Designing a minibinder for the protease Prp

Our target is Prp, a ribosomal-processing cysteine protease from Lactobacillaceae. The site is a largely helical surface, with neighbouring loops, that meets the first and third helices of a 92-residue binder.

Target sequence: MIQATMTETRLTKIAELKITGHALSAPYGHDIVCASVSTLCSVLSYSFDPIFRDDGDTFLITASLAQRGNQRLWAAVKANLEQLSKQYPENVKFKHVLIHG

Starting binder: SESRKRRLLDGMERIAEVVEDEIRSAARDTDVSDLVERLEDFSEDEYEEAKRLVEDADDDDDDDVLVDILISFVAKYLSLLRLLDRVVRARQ

Modelled complex:
Amino acid sequence: MIQATMTETRLTKIAELKITGHALSAPYGHDIVCASVSTLCSVLSYSFDPIFRDDGDTFLITASLAQRGNQRLWAAVKANLEQLSKQYPENVKFKHVLIHG
Amino acid sequence: SESRKRRLLDGMERIAEVVEDEIRSAARDTDVSDLVERLEDFSEDEYEEAKRLVEDADDDDDDDVLVDILISFVAKYLSLLRLLDRVVRARQ
């Protein structure tokens, strides 16, 4: 089970994506859900001034949505993670959390 | 700018590797020859053109263009992954 949480802090305009867990492959080495999530995380590496951590169990990336390019990239990733969680509800849970301060 | 273009090119390469590895892994157990052909056509035509457009972008005024290229590039690879899923499920 992949758990993806995108958090936005309204006052600072900081966005964070946290990814934990793994989707189990049904056929040998076949993991389309993990490949899709990895693809979406790679998009965020283009963020303006990203800060990221990956310790093998948790992937975390942070960037400012004050920058317009980041707004567009993060919106695209959010929409695709929402869609992926609807298509594969047994494999992906997605949450978007808005924090006021 | 040049560091953002380098990160974009690296990201595109990683995306292509992830998707190609997944399709090749599926090919061991499932007939995905049509999908392999689509991946090869995409790699020869669209991937190389997108890479060229990114490399040719000269300044920060092209940021919206680079973001458009990345979003379109990702959408196409995600559609290949969805098609792979449908093919594998259909043959189970």
């Amino acid at each position: 089970m992949i758990q993806a949480t995108m958090t936005e802090t309204r006052l600072t305009k900081i966005a964070e994506l946290k990814i934990t867990g793994h989707a189990l492959s049904a056929p040998y080495g076949h993991d389309i859900v993990c490949a899709s999530v990895s693809t979406l995380c790679s998009v965020l590496s283009y963020s303006f001034d990203p800060i990221f951590r990956d310790d093998g169990d948790t992937f975390l990336i942070t960037a400012s949505l004050a920058q317009r390019g980041n707004q567009r990239l993060w919106a695209a990733v959010k929409a695709n993670l929402e869609q992926l969680s609807k298509q594969y509800p047994e494999n992906v849970k997605f949450k978007h959390v808005l924090i006021h301060g | 700018s040049e560091s953002r273009k380098r990160r974009l090119l690296d990201g595109m390469e990683r995306i292509a590797e992830v998707v190609e590895d997944e399709i090749r892994s599926a090919a061991r157990d499932t007939d995905v020859s049509d999908l392999v052909e689509r991946l090869e056509d995409f790699s020869e035509d669209e991937y190389e053109e997108a890479k060229r457009l990114v490399e040719d972008a000269d300044d920060d005024d092209d940021d919206d263009v680079l973001v458009d290229i990345l979003i379109s590039f990702v959408a196409k690879y995600l559609s290949l992954l969805r098609l792979l899923d449908r093919v594998v499920r259909a043959r189970q």

Every structure and every effect on binding here comes from calculation, not experiment. Each variant makes its swaps in the template, the best design so far, which is replaced only when a variant beats it. Residues belong to the binder unless marked as the target's.

Problem: Ser25, in the first helix, grazes target Gly29 and His30. Does the Ser25Ala variant bind more tightly than the template?

Solution: No, just as tightly, by prediction. Alanine still brushes target Gly29, so the hydroxyl seems dispensable.

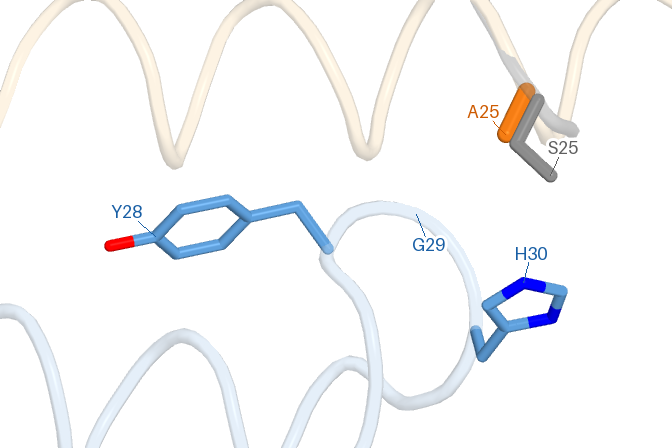
Ser25Ala near target Gly29 and His30, with the old side chain gray, the new one orange and target residues blue. Throughout, dashed lines are the polar contacts of just the one model drawn; the description keeps to bonds found in a majority of the models.

Problem: In the third helix, Leu66 rests on target Tyr46, while Val88 has no lasting contact. Is the Ser25Asn, Leu66Gly, Val88Ile variant expected to keep, gain or lose binding?

Solution: Likely to keep it. Asn25 hydrogen-bonds to the backbone of target Tyr28, and Gly66 loses contact. Either Leu66 matters little or the changes cancel.

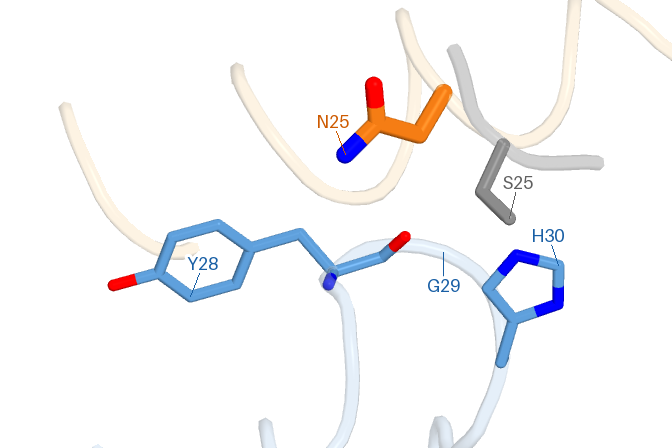
Ser25Asn beside target Tyr28, Gly29 and His30.

Problem: Leu8 touches target Tyr46, Glu22 hydrogen-bonds to the backbone of target Asp31, and Arg89 skims target Tyr88. With Leu8Met, Glu22Met and Arg89Trp, would you call the binder stronger or weaker?

Solution: Weaker, as modelled. Met8 keeps its partner and Trp89 has none. Met22 lies against target Ile32 and Ala35 without the hydrogen bond, one plausible cost.

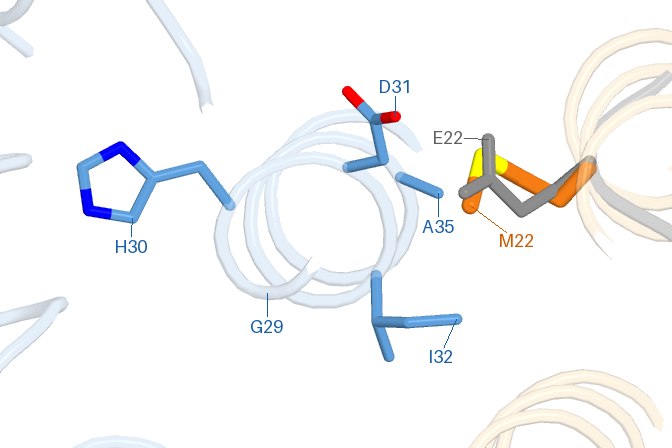
Glu22Met with target Asp31, Ile32 and Ala35.

Problem: Asp64 forms a salt bridge with target Arg72. Would Asp64Tyr strengthen the grip?

Solution: No, it weakens the predicted grip. Tyrosine leans on target Arg68 instead, apparently a poor exchange for paired charges.

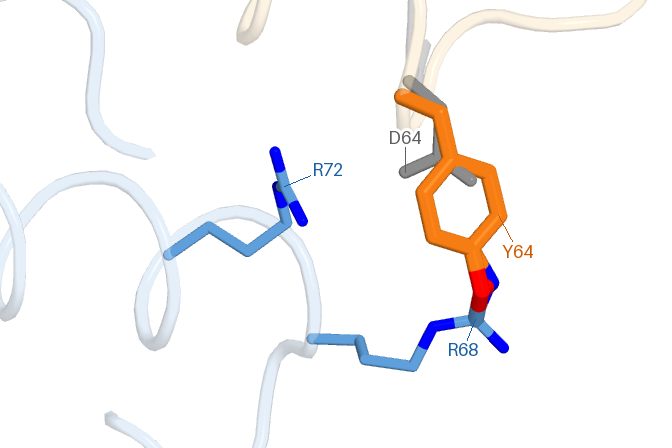
Asp64Tyr with target Arg68 and Arg72.

Problem: Ile71 sits on target Ala76, and Asp85 hydrogen-bonds to target Tyr88. Does the Ile71Leu, Asp85Leu variant bind more tightly?

Solution: Yes, more tightly in the model, and it becomes the template. Leu71 stays on target Ala76, Leu85 rests on target Ile32 and Tyr88, and Arg89 gains a hydrogen bond to target Asn91. Nonpolar fit may improve, but we cannot credit either swap alone.

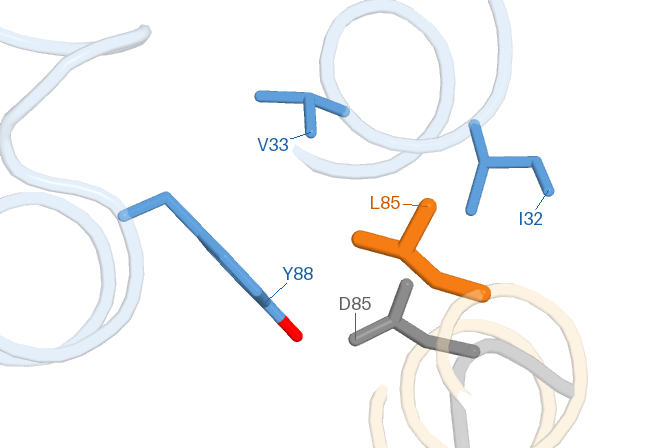
Asp85Leu with target Ile32 and Tyr88.

Problem: Leu71 meets target Ala76; Leu78, target Ser36, Thr39, Leu40 and Asn80; and Leu81, target Ile32, Ala35 and Ser36. Should we expect Leu71Gln, Leu78Ile and Leu81Met to keep, gain or lose binding?

Solution: Likely to lose a great deal. No reliable bound structure emerges, so we can only suspect that added polarity and altered shapes spoil this leucine face.

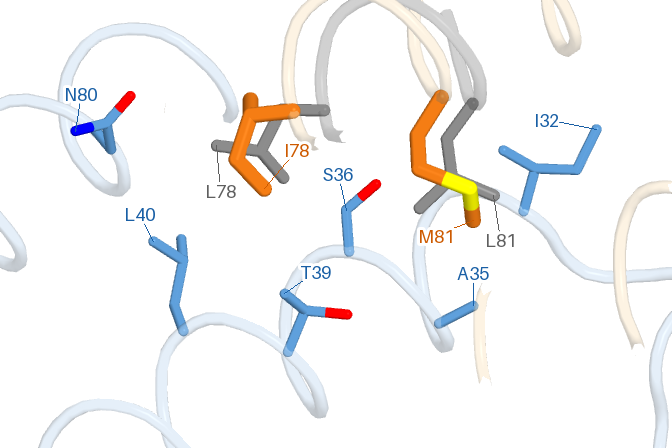
Leu78Ile and Leu81Met with target Ile32, Ser36 and Thr39.

Problem: Arg4 and Asp63 hydrogen-bond to target Tyr46, and Asp68 pairs with target Arg72. Would Arg4Ser, Asp63Asn and Asp68His give a stronger or weaker binder?

Solution: Far weaker, by prediction. Ser4 loses contact, Asn63 touches target Phe48, and His68 hardly reaches target Arg72. Losing these polar links together probably explains it.

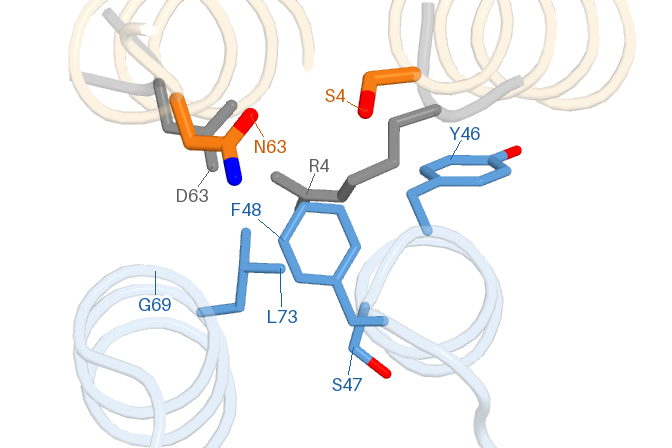
Arg4Ser and Asp63Asn around target Tyr46 and Phe48.

Problem: The binder's Asp31 and Ala57 lie in loops, without stable target contacts. Would Asp31Asn and Ala57Val strengthen the grip?

Solution: No, computed binding stays roughly where it was. Neither replacement engages Prp.

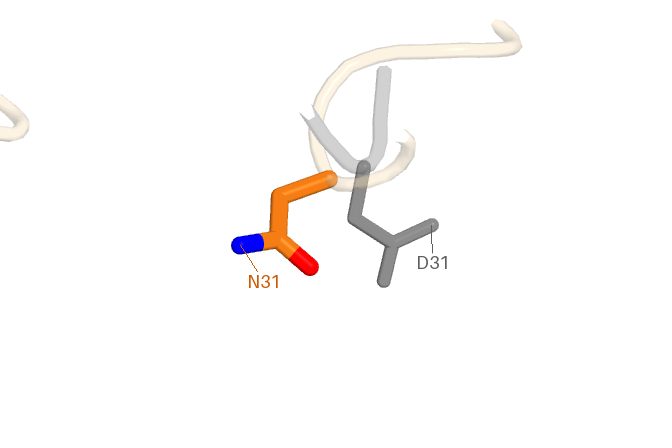
The binder's Asp31Asn, with no target residue near enough to draw.

Problem: Val74 nestles against target Thr39 and Val43. Does the Val74Ile variant bind more tightly?

Solution: No, less tightly in the model. Isoleucine keeps both partners and Arg82 gains a hydrogen bond to target Gln87, so the contacts do not explain the loss. Perhaps space is tight.

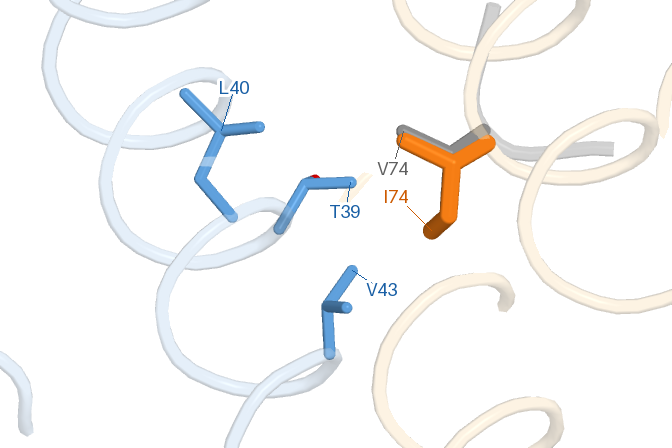
Val74Ile with target Thr39, Leu40 and Val43.

Problem: Ile23 is off the interface, Val67 touches target Tyr46, Arg72 and Leu73, and Leu85 touches target Ile32 and Tyr88. Are Ile23Leu, Val67Ile and Leu85Asp expected to keep, gain or lose binding?

Solution: Likely to gain binding, and this variant becomes the template. The larger Ile67 also reaches target Gly69, while Asp85 recovers its hydrogen bond to target Tyr88. Either could help, though neither is tested alone.

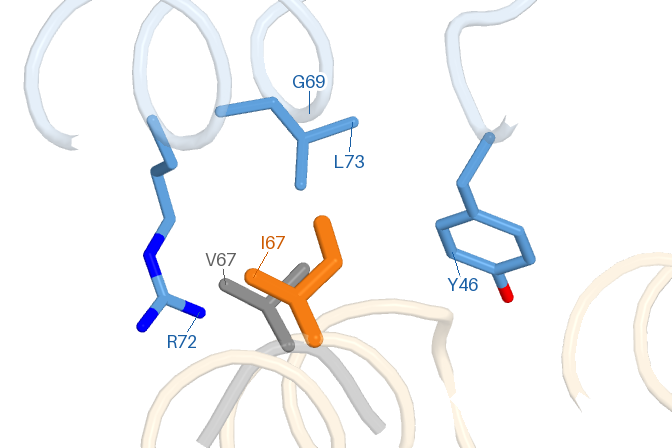
Val67Ile among target Tyr46, Gly69, Arg72 and Leu73.

Problem: Leu66 now only grazes target Tyr46, Leu70 lies on target Val43 and Tyr46, and Leu71 on target Ala76. With Leu66Asn, Leu70Lys and Leu71Glu, is the binder stronger or weaker?

Solution: Much weaker, by prediction, with no trustworthy model of the complex. Charges facing this nonpolar patch would presumably shed water without finding partners.

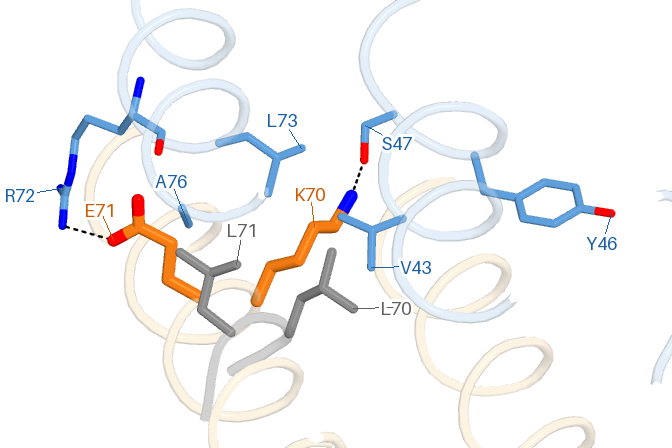
Leu70Lys and Leu71Glu with target Val43, Tyr46 and Ala76.

Problem: Ile15 and Leu78 both touch target Thr39, and Asp85 bonds to target Tyr88. Would Ile15Glu, Leu78Gln and Asp85Phe strengthen the grip?

Solution: No, they weaken the modelled grip. Glu15 and Gln78 hydrogen-bond to target Thr39 and Ser36 respectively, while Phe85 trades its bond for contact with target Val33. The new hydrogen bonds may not repay the cost of burying polar groups.

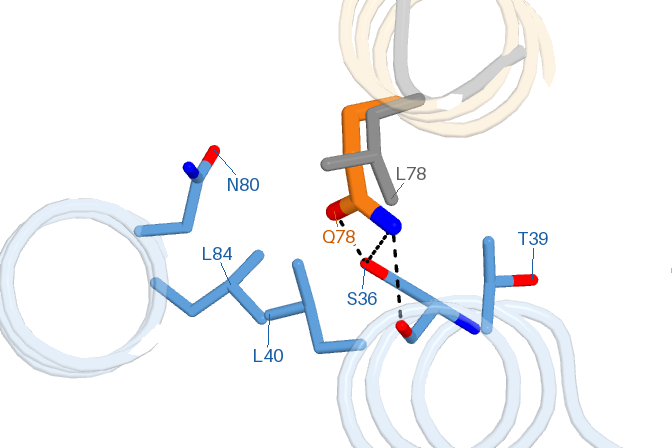
Leu78Gln with target Ser36, Thr39 and Leu40.

Problem: Ile67 sits among target Tyr46, Gly69, Arg72 and Leu73. Does the Ile67Trp variant bind more tightly?

Solution: No, far less tightly, as computed. Tryptophan reaches target Phe48 but leaves target Tyr46 and Arg72, and Arg4 and Leu8 also lose that tyrosine. The ring seems too bulky, disturbing the surrounding cluster.

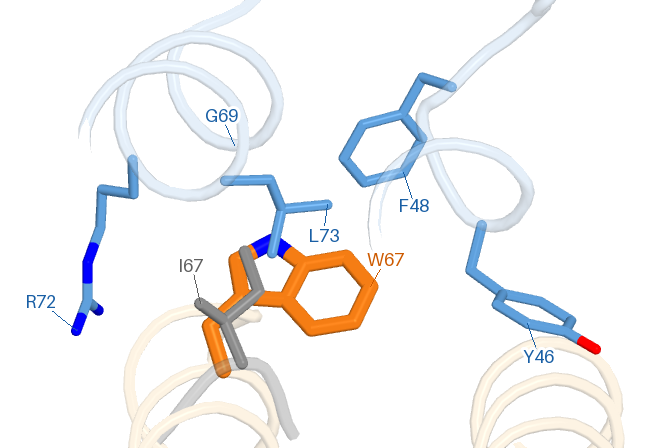
Ile67Trp with target Tyr46, Phe48 and Leu73.

Problem: Ser25 now bonds to the backbone of target Gly29, while Val74 and Leu78 share target Thr39. Should Ser25Pro, Val74Arg and Leu78Thr keep, gain or lose binding?

Solution: A heavy loss is predicted, and the binder cannot be placed reliably. Proline may distort the helix, arginine may bury a charge, and threonine may leave a gap.

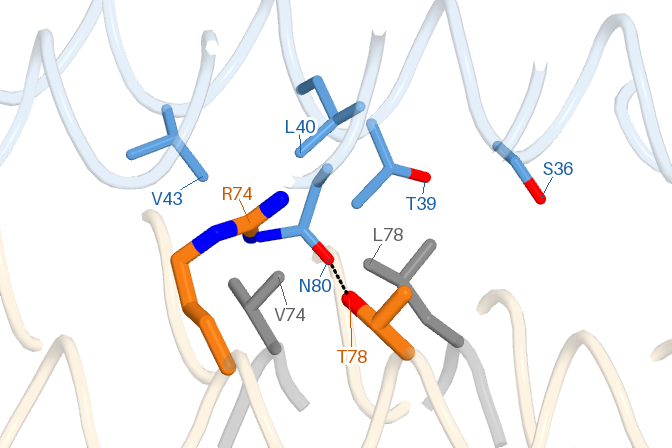
Val74Arg and Leu78Thr with target Thr39, Leu40 and Val43.

Problem: Arg4 hydrogen-bonds to the backbone of target Tyr46 and Ser47, and Asp68 pairs with target Arg72. Would you call the Arg4Ser, Asp68Tyr variant stronger or weaker?

Solution: Far weaker in the model. Ser4 scarcely reaches target Tyr46, Tyr68 finds no partner, and Asp63 loses its hydrogen bond. This again suggests that Arg4, Asp68 or both are anchors.

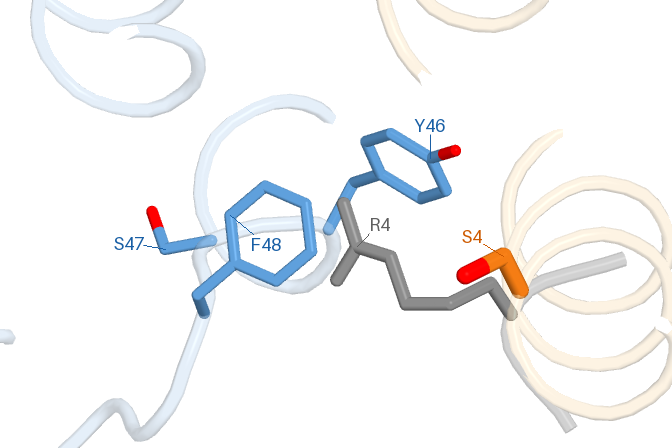
Arg4Ser with target Tyr46, Ser47 and Phe48.

Problem: Arg7 bonds to the backbone of target Ser45 and Ser47, Leu66 skims target Tyr46, and Asp85 bonds to target Tyr88. Would Arg7Trp, Leu66Phe and Asp85Asn strengthen the grip?

Solution: No, they greatly weaken the predicted grip. Phe66 and Asn85 preserve the old contacts, so suspicion falls on Trp7, which lies against target Ser45 and Tyr46 without arginine's hydrogen bonds.

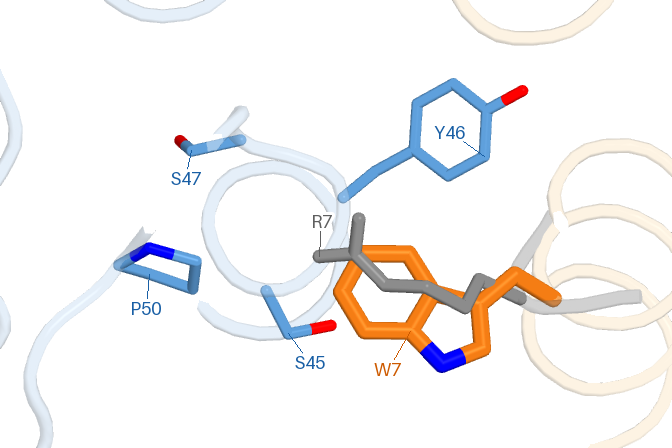
Arg7Trp with target Ser45, Tyr46 and Ser47.

Problem: Arg28 has no regular target partner, Leu70 covers target Val43 and Tyr46, and Leu78 meets target Ser36, Thr39, Leu40 and Asn80. Does the Arg28Ala, Leu70Lys, Leu78Met variant bind more tightly?

Solution: No, less tightly, by prediction. Lys70 loses target Tyr46 and Met78 loses target Asn80. Charge at position 70 is again a suspect, though never isolated.

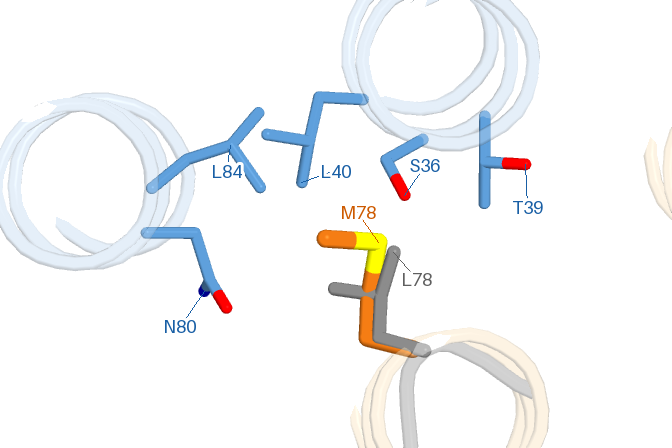
Leu78Met with target Ser36, Leu40 and Asn80.

Problem: Gly11, in the first helix, just brushes target Ser42. Is Gly11Val expected to keep, gain or lose binding?

Solution: Likely to gain binding, and the swap joins the template. Valine settles against target Ser42 and Tyr46, probably filling space that glycine leaves empty.

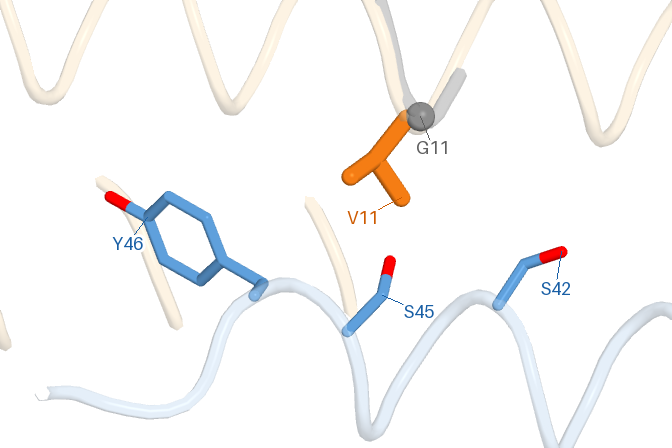
Gly11Val with target Ser42, Ser45 and Tyr46.

Problem: Val11 and Asp63 both engage target Tyr46, and Leu81 covers target Ile32, Ala35 and Ser36. Would Val11Gln, Asp63Leu and Leu81Tyr make the binder stronger or weaker?

Solution: Much weaker, as modelled. Gln11 and Tyr81 hydrogen-bond to target Ser42 and Thr39 respectively, but positions 11 and 63 both release target Tyr46, which may outweigh those gains.

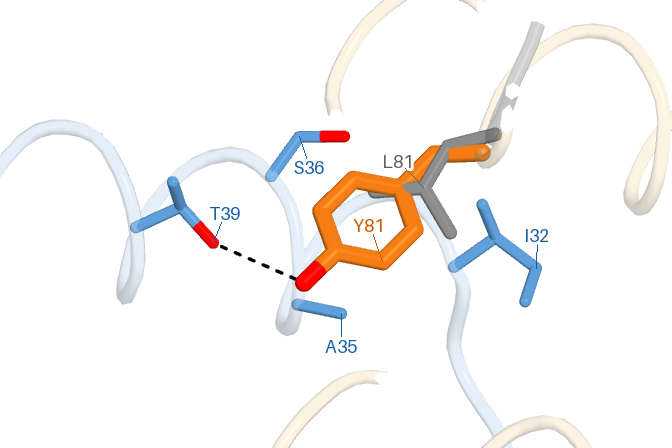
Leu81Tyr with target Ile32, Ser36 and Thr39.

The best design carries Gly11Val, Ile23Leu, Val67Ile and Ile71Leu, with Asp85 restored, and is predicted to bind far better than the starting binder.

Final sequence: SESRKRRLLDVMERIAEVVEDELRSAARDTDVSDLVERLEDFSEDEYEEAKRLVEDADDDDDDDVLIDILLSFVAKYLSLLRLLDRVVRARQ

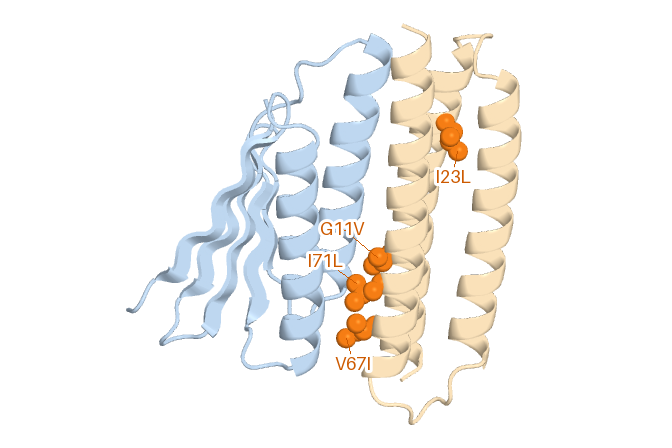
The final complex, with the target pale blue, the binder pale orange and side chains that differ from the start as orange spheres.

What, then, does Prp want? The predictions favor surrounding target Tyr46 with moderately sized nonpolar side chains: Leu8, Val11, Ile67 and Leu70. Of the retained swaps, only Gly11Val shows its benefit alone. Ile15, Leu71, Val74, Leu78 and Leu81 extend this nonpolar face along the target's helices.

Around that face, the predictions favor polar groups with definite partners: Arg4, Arg7 and Glu22 for the target's backbone, Asp63 for target Tyr46, and Asp64 and Asp68 for target Arg72. Positions 25, 66 and 85 appear more forgiving. The predictions disfavor isoleucine at 74, tryptophan at 67 and giving up the salt bridge at 64. On the less direct evidence of combined swaps, they also discourage stripping away the other polar anchors or putting polar groups into the nonpolar face, even where new hydrogen bonds form.